# Substitutions in a minibinder directed at a Hyphomicrobium DUF3572 protein

The target is a DUF3572 domain-containing protein from an unclassified Hyphomicrobium, and the sequence used may represent just one domain. Its binding site is a largely helical surface that mixes nonpolar side chains with acidic ones.

Target sequence: MCALKADRPKGLTREAAETIAIQAIGFLAEDPNRIGRFMALTGLEPDTLFAGAETAPVQVAVLDYLLSDESLLMVFSGHAALDPPAISAARALLDGAGHGGHD

The binder is a 75-residue minibinder with three helices.

Starting sequence: SAREARRRRFAPFREWLGGKGEENLRELTALRDRFRARWEEAVREGPAAAGRIRSLEIQLDTVARLREFVRQAMA

Co-folded model of the target and the binder:
Amino acid sequence: MCALKADRPKGLTREAAETIAIQAIGFLAEDPNRIGRFMALTGLEPDTLFAGAETAPVQVAVLDYLLSDESLLMVFSGHAALDPPAISAARALLDGAGHGGHD
Amino acid sequence: SAREARRRRFAPFREWLGGKGEENLRELTALRDRFRARWEEAVREGPAAAGRIRSLEIQLDTVARLREFVRQAMA
Repeated sequence: MCALKADRPKGLTREAAETIAIQAIGFLAEDPNRIGRFMALTGLEPDTLFAGAETAPVQVAVLDYLLSDESLLMVFSGHAALDPPAISAARALLDGAGHGGHD
Repeated sequence: SAREARRRRFAPFREWLGGKGEENLRELTALRDRFRARWEEAVREGPAAAGRIRSLEIQLDTVARLREFVRQAMA
């Protein structure tokens, strides 16, 4: 294990998280079977997927899909050169509803 | 060929995707234009925005591949 000397990636920006989600859409699209299954499971049509590609509901949905399928997640992780924890963190950031309403 | 066999197996999905090809390309072009504008802004900010520049370049590359995916489905 090569432990990073720096702090954990607490500086994940919304832009970086969105980039991960958009990469995930592109990864699925490289295989019509994968993106077809994703759209069938979510009920998304292609134009809705593309029109919403920068929206949280679509981005969370695609990341949830990958996070629910470990073998697919590992393939995406390797191709994108991302660790699964970064993908999970991106999903959590993008799904960040207003939980801090009292702060 | 393997490509041709795959096209035939997914013909109903490809036909549906390609049947709305102009709508799909329009949405992806709008997305590309928004990402490009953000990329241009980040480039103007200079080296301090290197991470954002890299992120936006990845986003732009992804949209280009999605546009190609739709074009192939329209063919």

All structures here are models, and every effect on binding is computed rather than measured. Each variant is built from, and compared with, the best design so far, called the reference. Substitutions always refer to the binder.

## 1. Variant S55V

The S55V mutant should bind the target far less avidly than the starting design. S55, in helix 3, lies against target T19, and valine keeps that contact while also reaching target E15. A branched, nonpolar group may suit this polar patch poorly, although the contacts alone do not explain so large a penalty. Serine is retained.

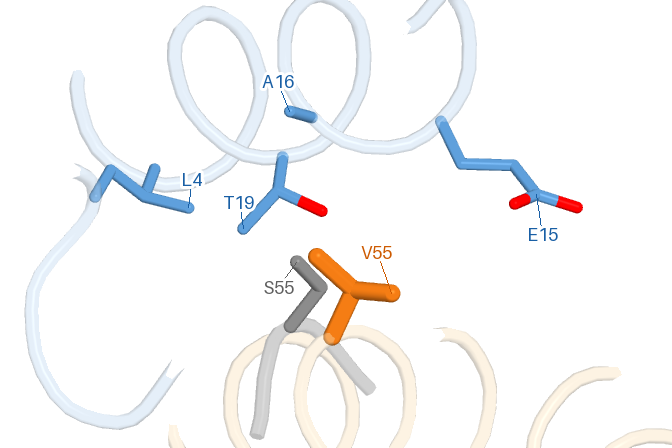
S55V near target E15 and T19, with the old side chain in gray, the new one in orange and target residues in blue. Throughout, dashed lines are the polar contacts of just the one model drawn; only those that persist from model to model count as bonds in the text.

## 2. Variant L31F

The L31F variant is predicted to engage the target much less strongly than the reference. L31, in helix 2, rests against target E54. With phenylalanine the complex cannot be modelled reliably, so the new contacts are unknown. The rigid ring may be too bulky for this space, and leucine stays.

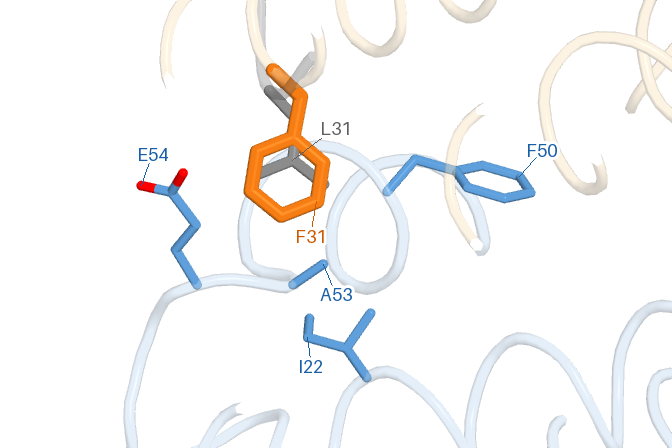
L31F with target I22, F50, A53 and E54.

## 3. Variant Q59K

Q59K is likely an improvement in predicted binding. In helix 3, Q59 hydrogen-bonds to target T19 and lies against T19 and I22. Lysine gives up the hydrogen bond, keeps the packing and adds a salt bridge to target E18. The gain plausibly comes from a chain long enough to cover I22 while delivering a positive charge to an acidic patch. This variant becomes the reference.

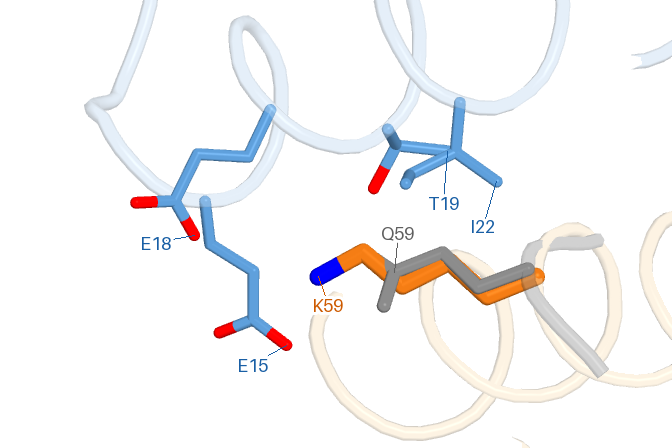
Q59K with target E15, E18, T19 and I22.

## 4. Variant F10W/F35L

Grafting F10W/F35L onto the reference greatly loosens its predicted grip on the target. In helix 1, F10 only grazes target A40, whereas tryptophan settles against target P32. In helix 2, F35 contacts target I22 and E54, but leucine loses I22 and scarcely reaches E54. The salt bridge from binder R52 to target E15 also disappears. Uncovering I22 is a plausible cause, but the substitutions are not tested separately, and neither is kept.

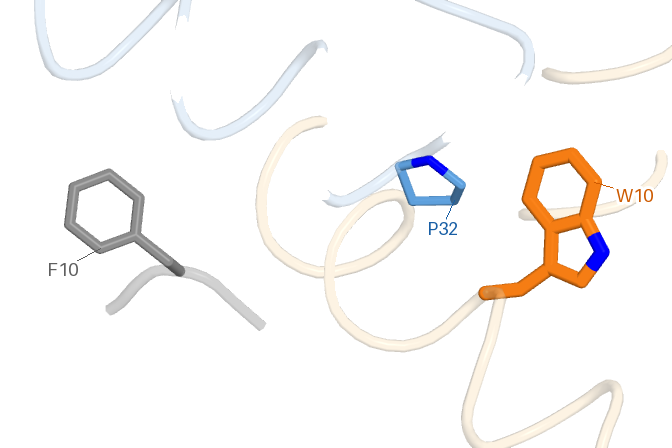
F10W beside target P32, with the old binder laid onto the new pose.

## 5. Variant K59R

With K59R, the modelled association with the target seems to hold. Arginine preserves lysine's salt bridge to target E18 and its contacts with T19 and I22. It adds a salt bridge to target E54 and hydrogen bonds to T19 and the E15 backbone, while binder R52 loses its bridge to E15. The richer network brings no clear gain, suggesting that either long, basic side chain serves here. Lysine remains.

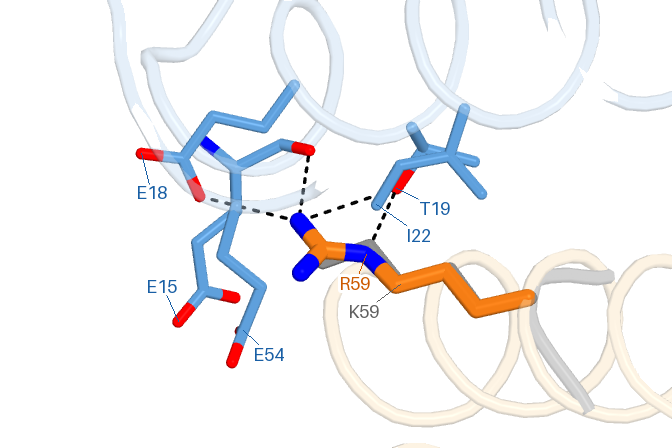
K59R with target E15, E18, T19, I22 and E54.

## 6. Variant F10Y/W16Y

In this binder, F10Y/W16Y does not appreciably alter predicted binding. Position 10 stays peripheral, brushing target N33 in place of A40. Further along helix 1, Y16 keeps tryptophan's contact with target P46 and adds packing and a hydrogen bond with E45. Binder R52 again loses its bridge to target E15. The paired tyrosines appear tolerated, but are not adopted.

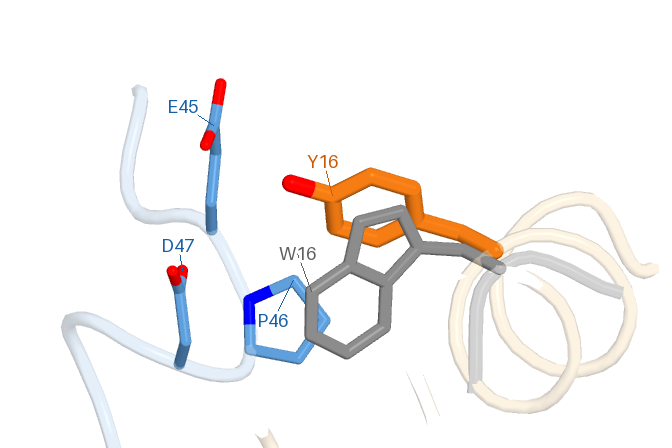
W16Y with target E45, P46 and D47.

## 7. Variant K59Y

The K59Y mutant should bind far less avidly than the reference. Tyrosine lacks the charge that pairs lysine with target E18, and puts a broad ring where a flexible chain runs past T19 and I22. Either difference could matter, but no dependable binding geometry emerges to distinguish them. K59 is retained.

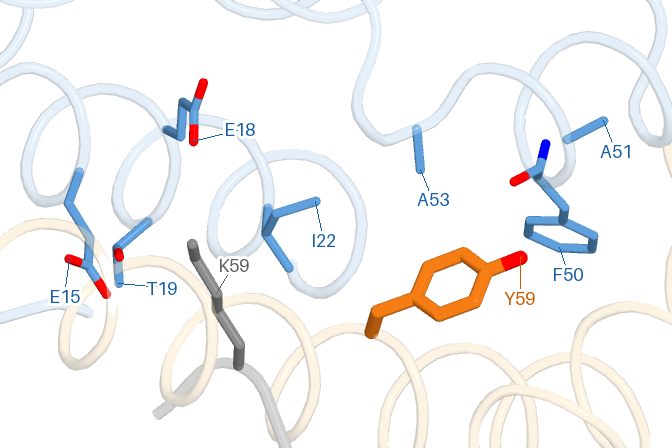
K59Y, laid onto the earlier design's pose, near target E15, E18, T19 and I22.

## 8. Variant I58R

The I58R variant is expected to engage the target about as strongly as the reference. In helix 3, both isoleucine and arginine lie against target T19 and Q23, and the new charge finds no salt-bridge partner. Elsewhere, binder S55 gains a backbone hydrogen bond with T19, and R52 loses its bridge to target E15. Arginine's aliphatic stem probably stands in for isoleucine. The reference is unchanged.

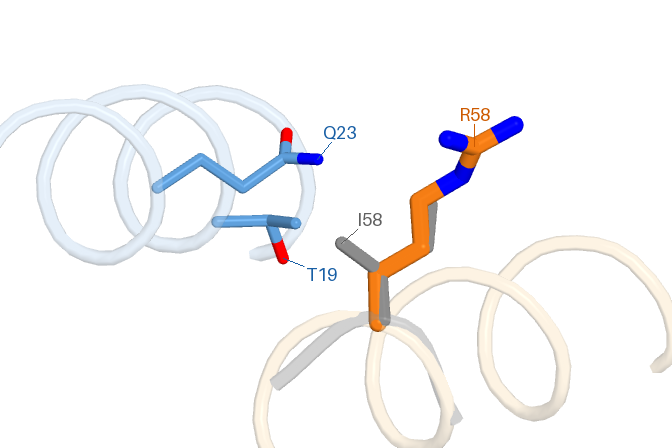
I58R with target T19 and Q23.

## 9. Variant E27W/T62R

E27W/T62R is likely a major setback for predicted binding. E27, in helix 2, touches target A51, and T62, in helix 3, sits against target I22. Both replacements are much larger, and the model no longer places the binder with any certainty. Crowding at either position is conceivable, but the cause cannot be assigned. Both substitutions are dropped.

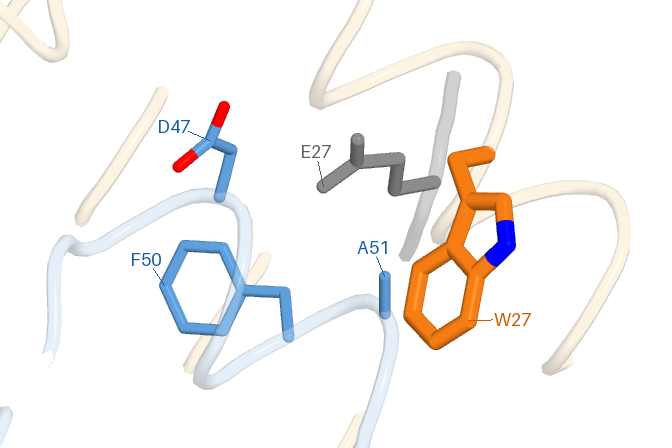
E27W, laid onto the earlier design's pose, near target D47, F50 and A51.

## 10. Variant L28A

Grafting L28A onto the reference loosens its predicted grip. L28, in helix 2, lies against the ring of target F50, whereas alanine makes no persistent contact with the target. A new hydrogen bond from binder S55 to target T19 evidently does not compensate. Shortening the side chain probably leaves F50 less well buried, and leucine is kept.

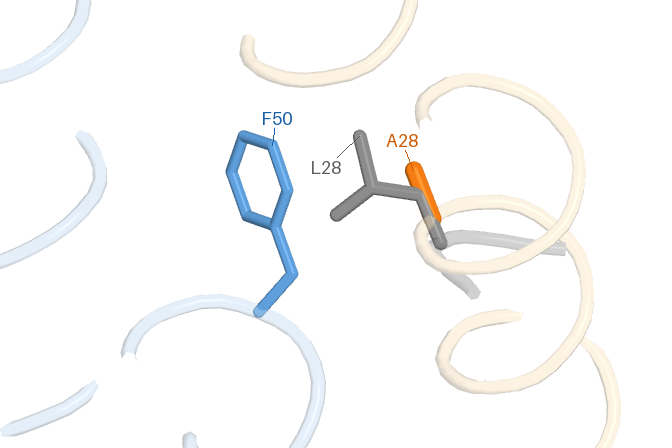
L28A beside target F50.

## 11. Variant K59V

With K59V, the modelled association seems to deteriorate. Valine still touches target T19 and I22 but loses E18. Other binder residues step in: F35 contacts E18, R38 forms a salt bridge with it, and S55 gains a backbone hydrogen bond with T19. That these do not offset the loss supports the inference that position 59 itself benefits from length and positive charge. Lysine stays.

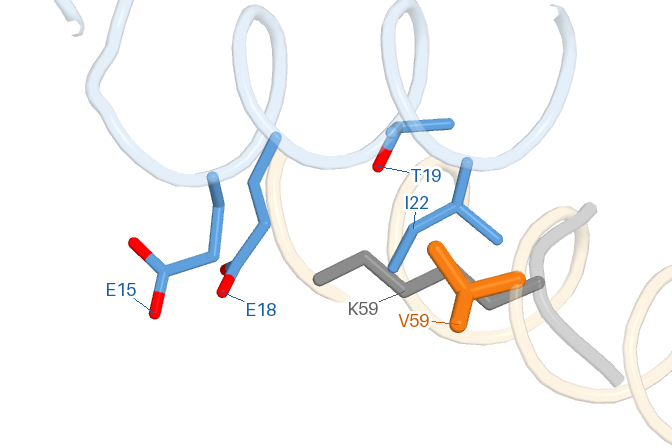
K59V with target E15, E18, T19 and I22.

## 12. Variant L28M/R52E

In this binder, L28M/R52E sharply reduces predicted binding. Methionine maintains leucine's contact with target F50. In helix 3, however, R52E replaces a salt bridge to target E15 with neighbouring negative charges. Binder R38 picks up a bridge to E15, and S55 loses contact with target T19. Because the R52 bridge also vanishes in variants with unchanged outcomes, repulsion is a likelier explanation than its loss alone, though L28M may contribute. Neither substitution is kept.

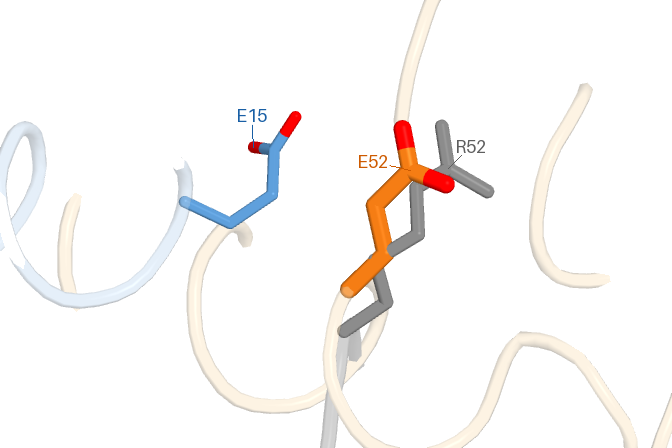
R52E beside target E15.

## 13. Variant E15R/E27F

The E15R/E27F mutant should bind more avidly than the reference. Position 15 in binder helix 1 makes no lasting target contact as glutamate or arginine. At position 27, glutamate touches only target A51, whereas phenylalanine spreads across D47, F50 and A51. Binder P12 and R65 also gain contacts with target P32 and E30, respectively.

Added burial around F50 may help, as may the more positive net charge facing an acidic surface, so neither substitution can take sole credit. Both pass into the new reference.

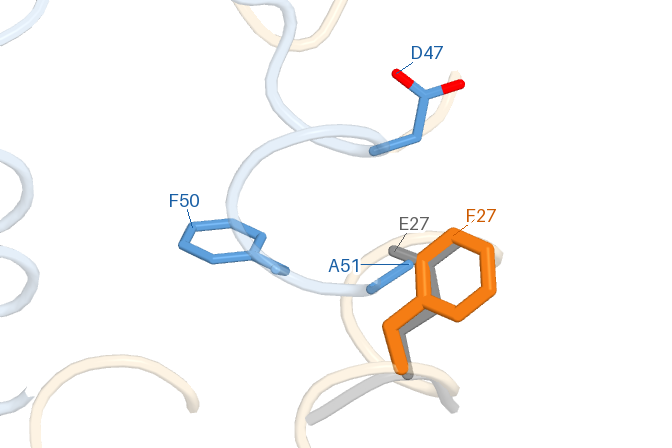
E27F with target D47, F50 and A51.

## 14. Variant W16H

The W16H variant is predicted to engage the target far more strongly than the reference. In that reference, W16 contacts target I35, M39, E45, P46, L49 and F50 and hydrogen-bonds to the L44 backbone. Histidine has a smaller footprint, covering M39, A40 and P46 and hydrogen-bonding to the G36 backbone. Binder F13 now reaches target M39 and P46, and P12 reaches N33, while R65 and F69 lose contact with target E30.

The compact ring may let helix 1 seat better, leaving room for F13. Tyrosine, which is still bulky, gives no such gain when paired with F10Y. W16H is carried forward.

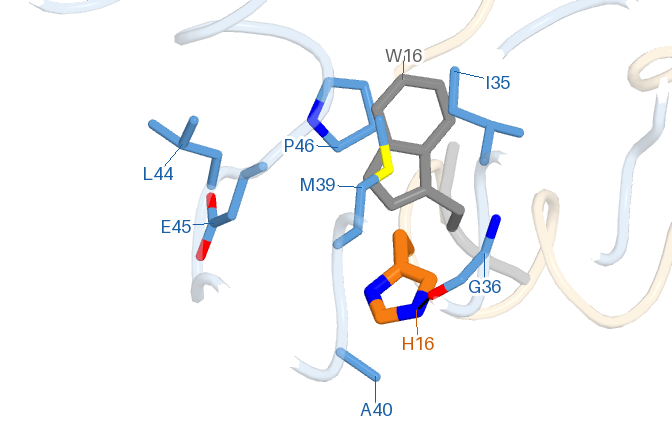
W16H with target G36, M39, A40, L44 and P46.

## 15. Variant V70T

V70T is likely a wash for predicted binding. V70, late in helix 3, contacts target F50, and the similarly shaped but more polar threonine only skims it. This edge of the F50 patch therefore seems less sensitive than the part covered by L28. Valine remains in the reference.

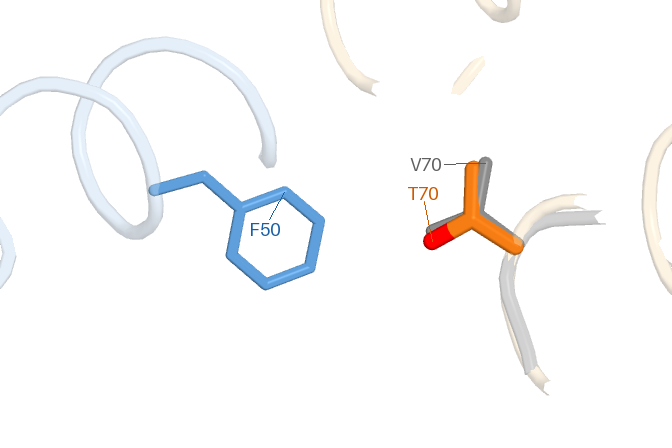
V70T beside target F50.

## 16. Variant K59F/L66M

Grafting K59F/L66M onto the reference markedly loosens its predicted grip. K59, which now forms its salt bridge with target E15, also contacts E18, T19 and I22; phenylalanine keeps only I22. Further along helix 3, methionine retains leucine's contacts with target I25 and G26 and adds F50. Binder R52 regains its bridge to E15, but F35 loses I22. The result fits the earlier cost of removing the charge at 59, although L66M is not isolated. Neither substitution is adopted.

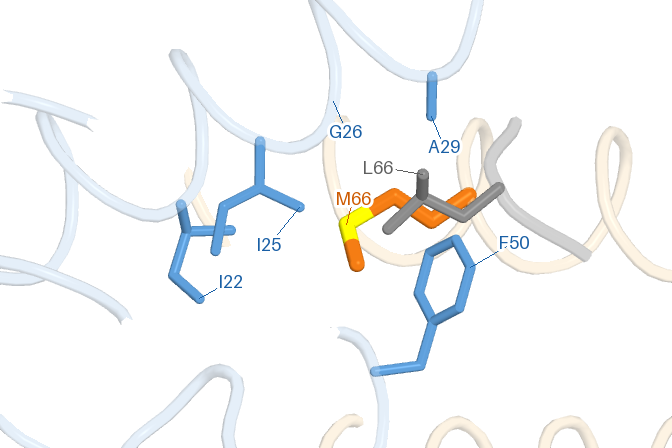
L66M with target I25, G26 and F50.

## 17. Variant K59L/F69W

With K59L/F69W, the modelled association seems to deteriorate severely, and the binder shifts on the target. Leucine keeps target I22 but trades E15, E18 and T19 for A53 and E54. In helix 3, F69 covers target A29, P32 and I35, whereas tryptophan keeps P32 and moves toward the acidic E30 and D31.

Binder L31 gains target F50, and S55 and I58 gain I22, but P12 loses P32 and F13 loses P46 and F50. The missing charge, the larger ring or both may unseat helix 1. The reference stands.

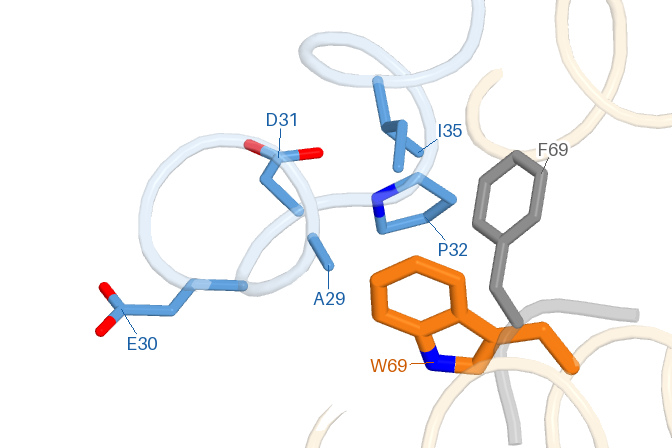
F69W with target A29, E30, D31, P32 and I35, with the old binder laid onto the new pose.

## 18. Variant K20Q/F35Y

In this binder, K20Q/F35Y leaves predicted binding essentially unaltered. K20, in the loop after helix 1, forms a salt bridge with target D47, whereas glutamine makes no sustained contact. Y35 preserves phenylalanine's contacts with target I22 and E54. Binder L66 loses target G26, and binder E23 no longer sits close to the like-charged D47, which may offset the lost bridge. The pair is not retained.

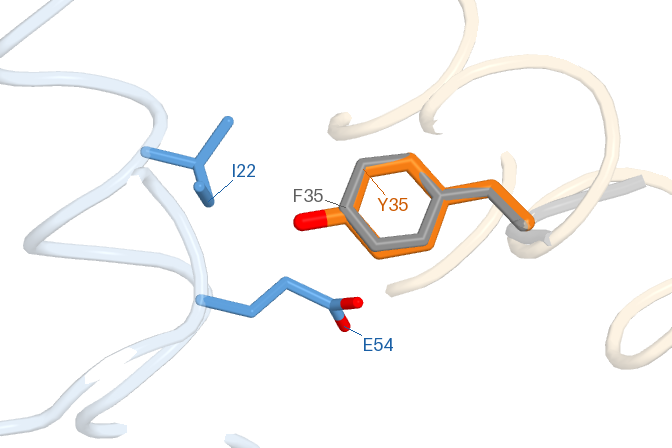
F35Y with target I22 and E54.

## What the predictions favor

The best design is variant 14, which carries E15R/W16H/E27F/Q59K. It is predicted to bind far better than the starting design, and its interface is modelled with confidence.

Final sequence: SAREARRRRFAPFRRHLGGKGEENLRFLTALRDRFRARWEEAVREGPAAAGRIRSLEIKLDTVARLREFVRQAMA

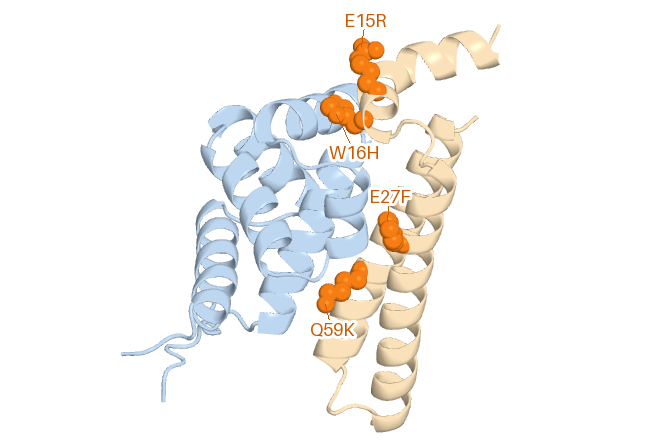
The final complex, with the target in pale blue, the binder in pale orange and side chains that differ from the start as orange spheres.

The predictions favor nonpolar coverage of the target's hydrophobic residues, bordered by positive charge. Binder F13, F27 and L28 cover target F50, F35 and T62 meet I22, and F69 lies over A29, P32 and I35. Position 28 appears to need more bulk than alanine offers, while an aromatic ring at 35 is supported only by paired substitutions. At 16, a compact histidine that hydrogen-bonds to the target's G36 backbone is strongly preferred to tryptophan.

Facing target E15 and E18, position 59 does best with lysine or arginine. Binder R34 and R38 pair with target E54, though neither is varied. Positions 58 and 70 tolerate the more polar residues tried.

The models argue against hydrophobic or aromatic residues at 59, valine at 55, phenylalanine at 31 and, less certainly, an acid at 52. Across the interface, they favor side chains matched to the local space and charge over those that merely add contacts.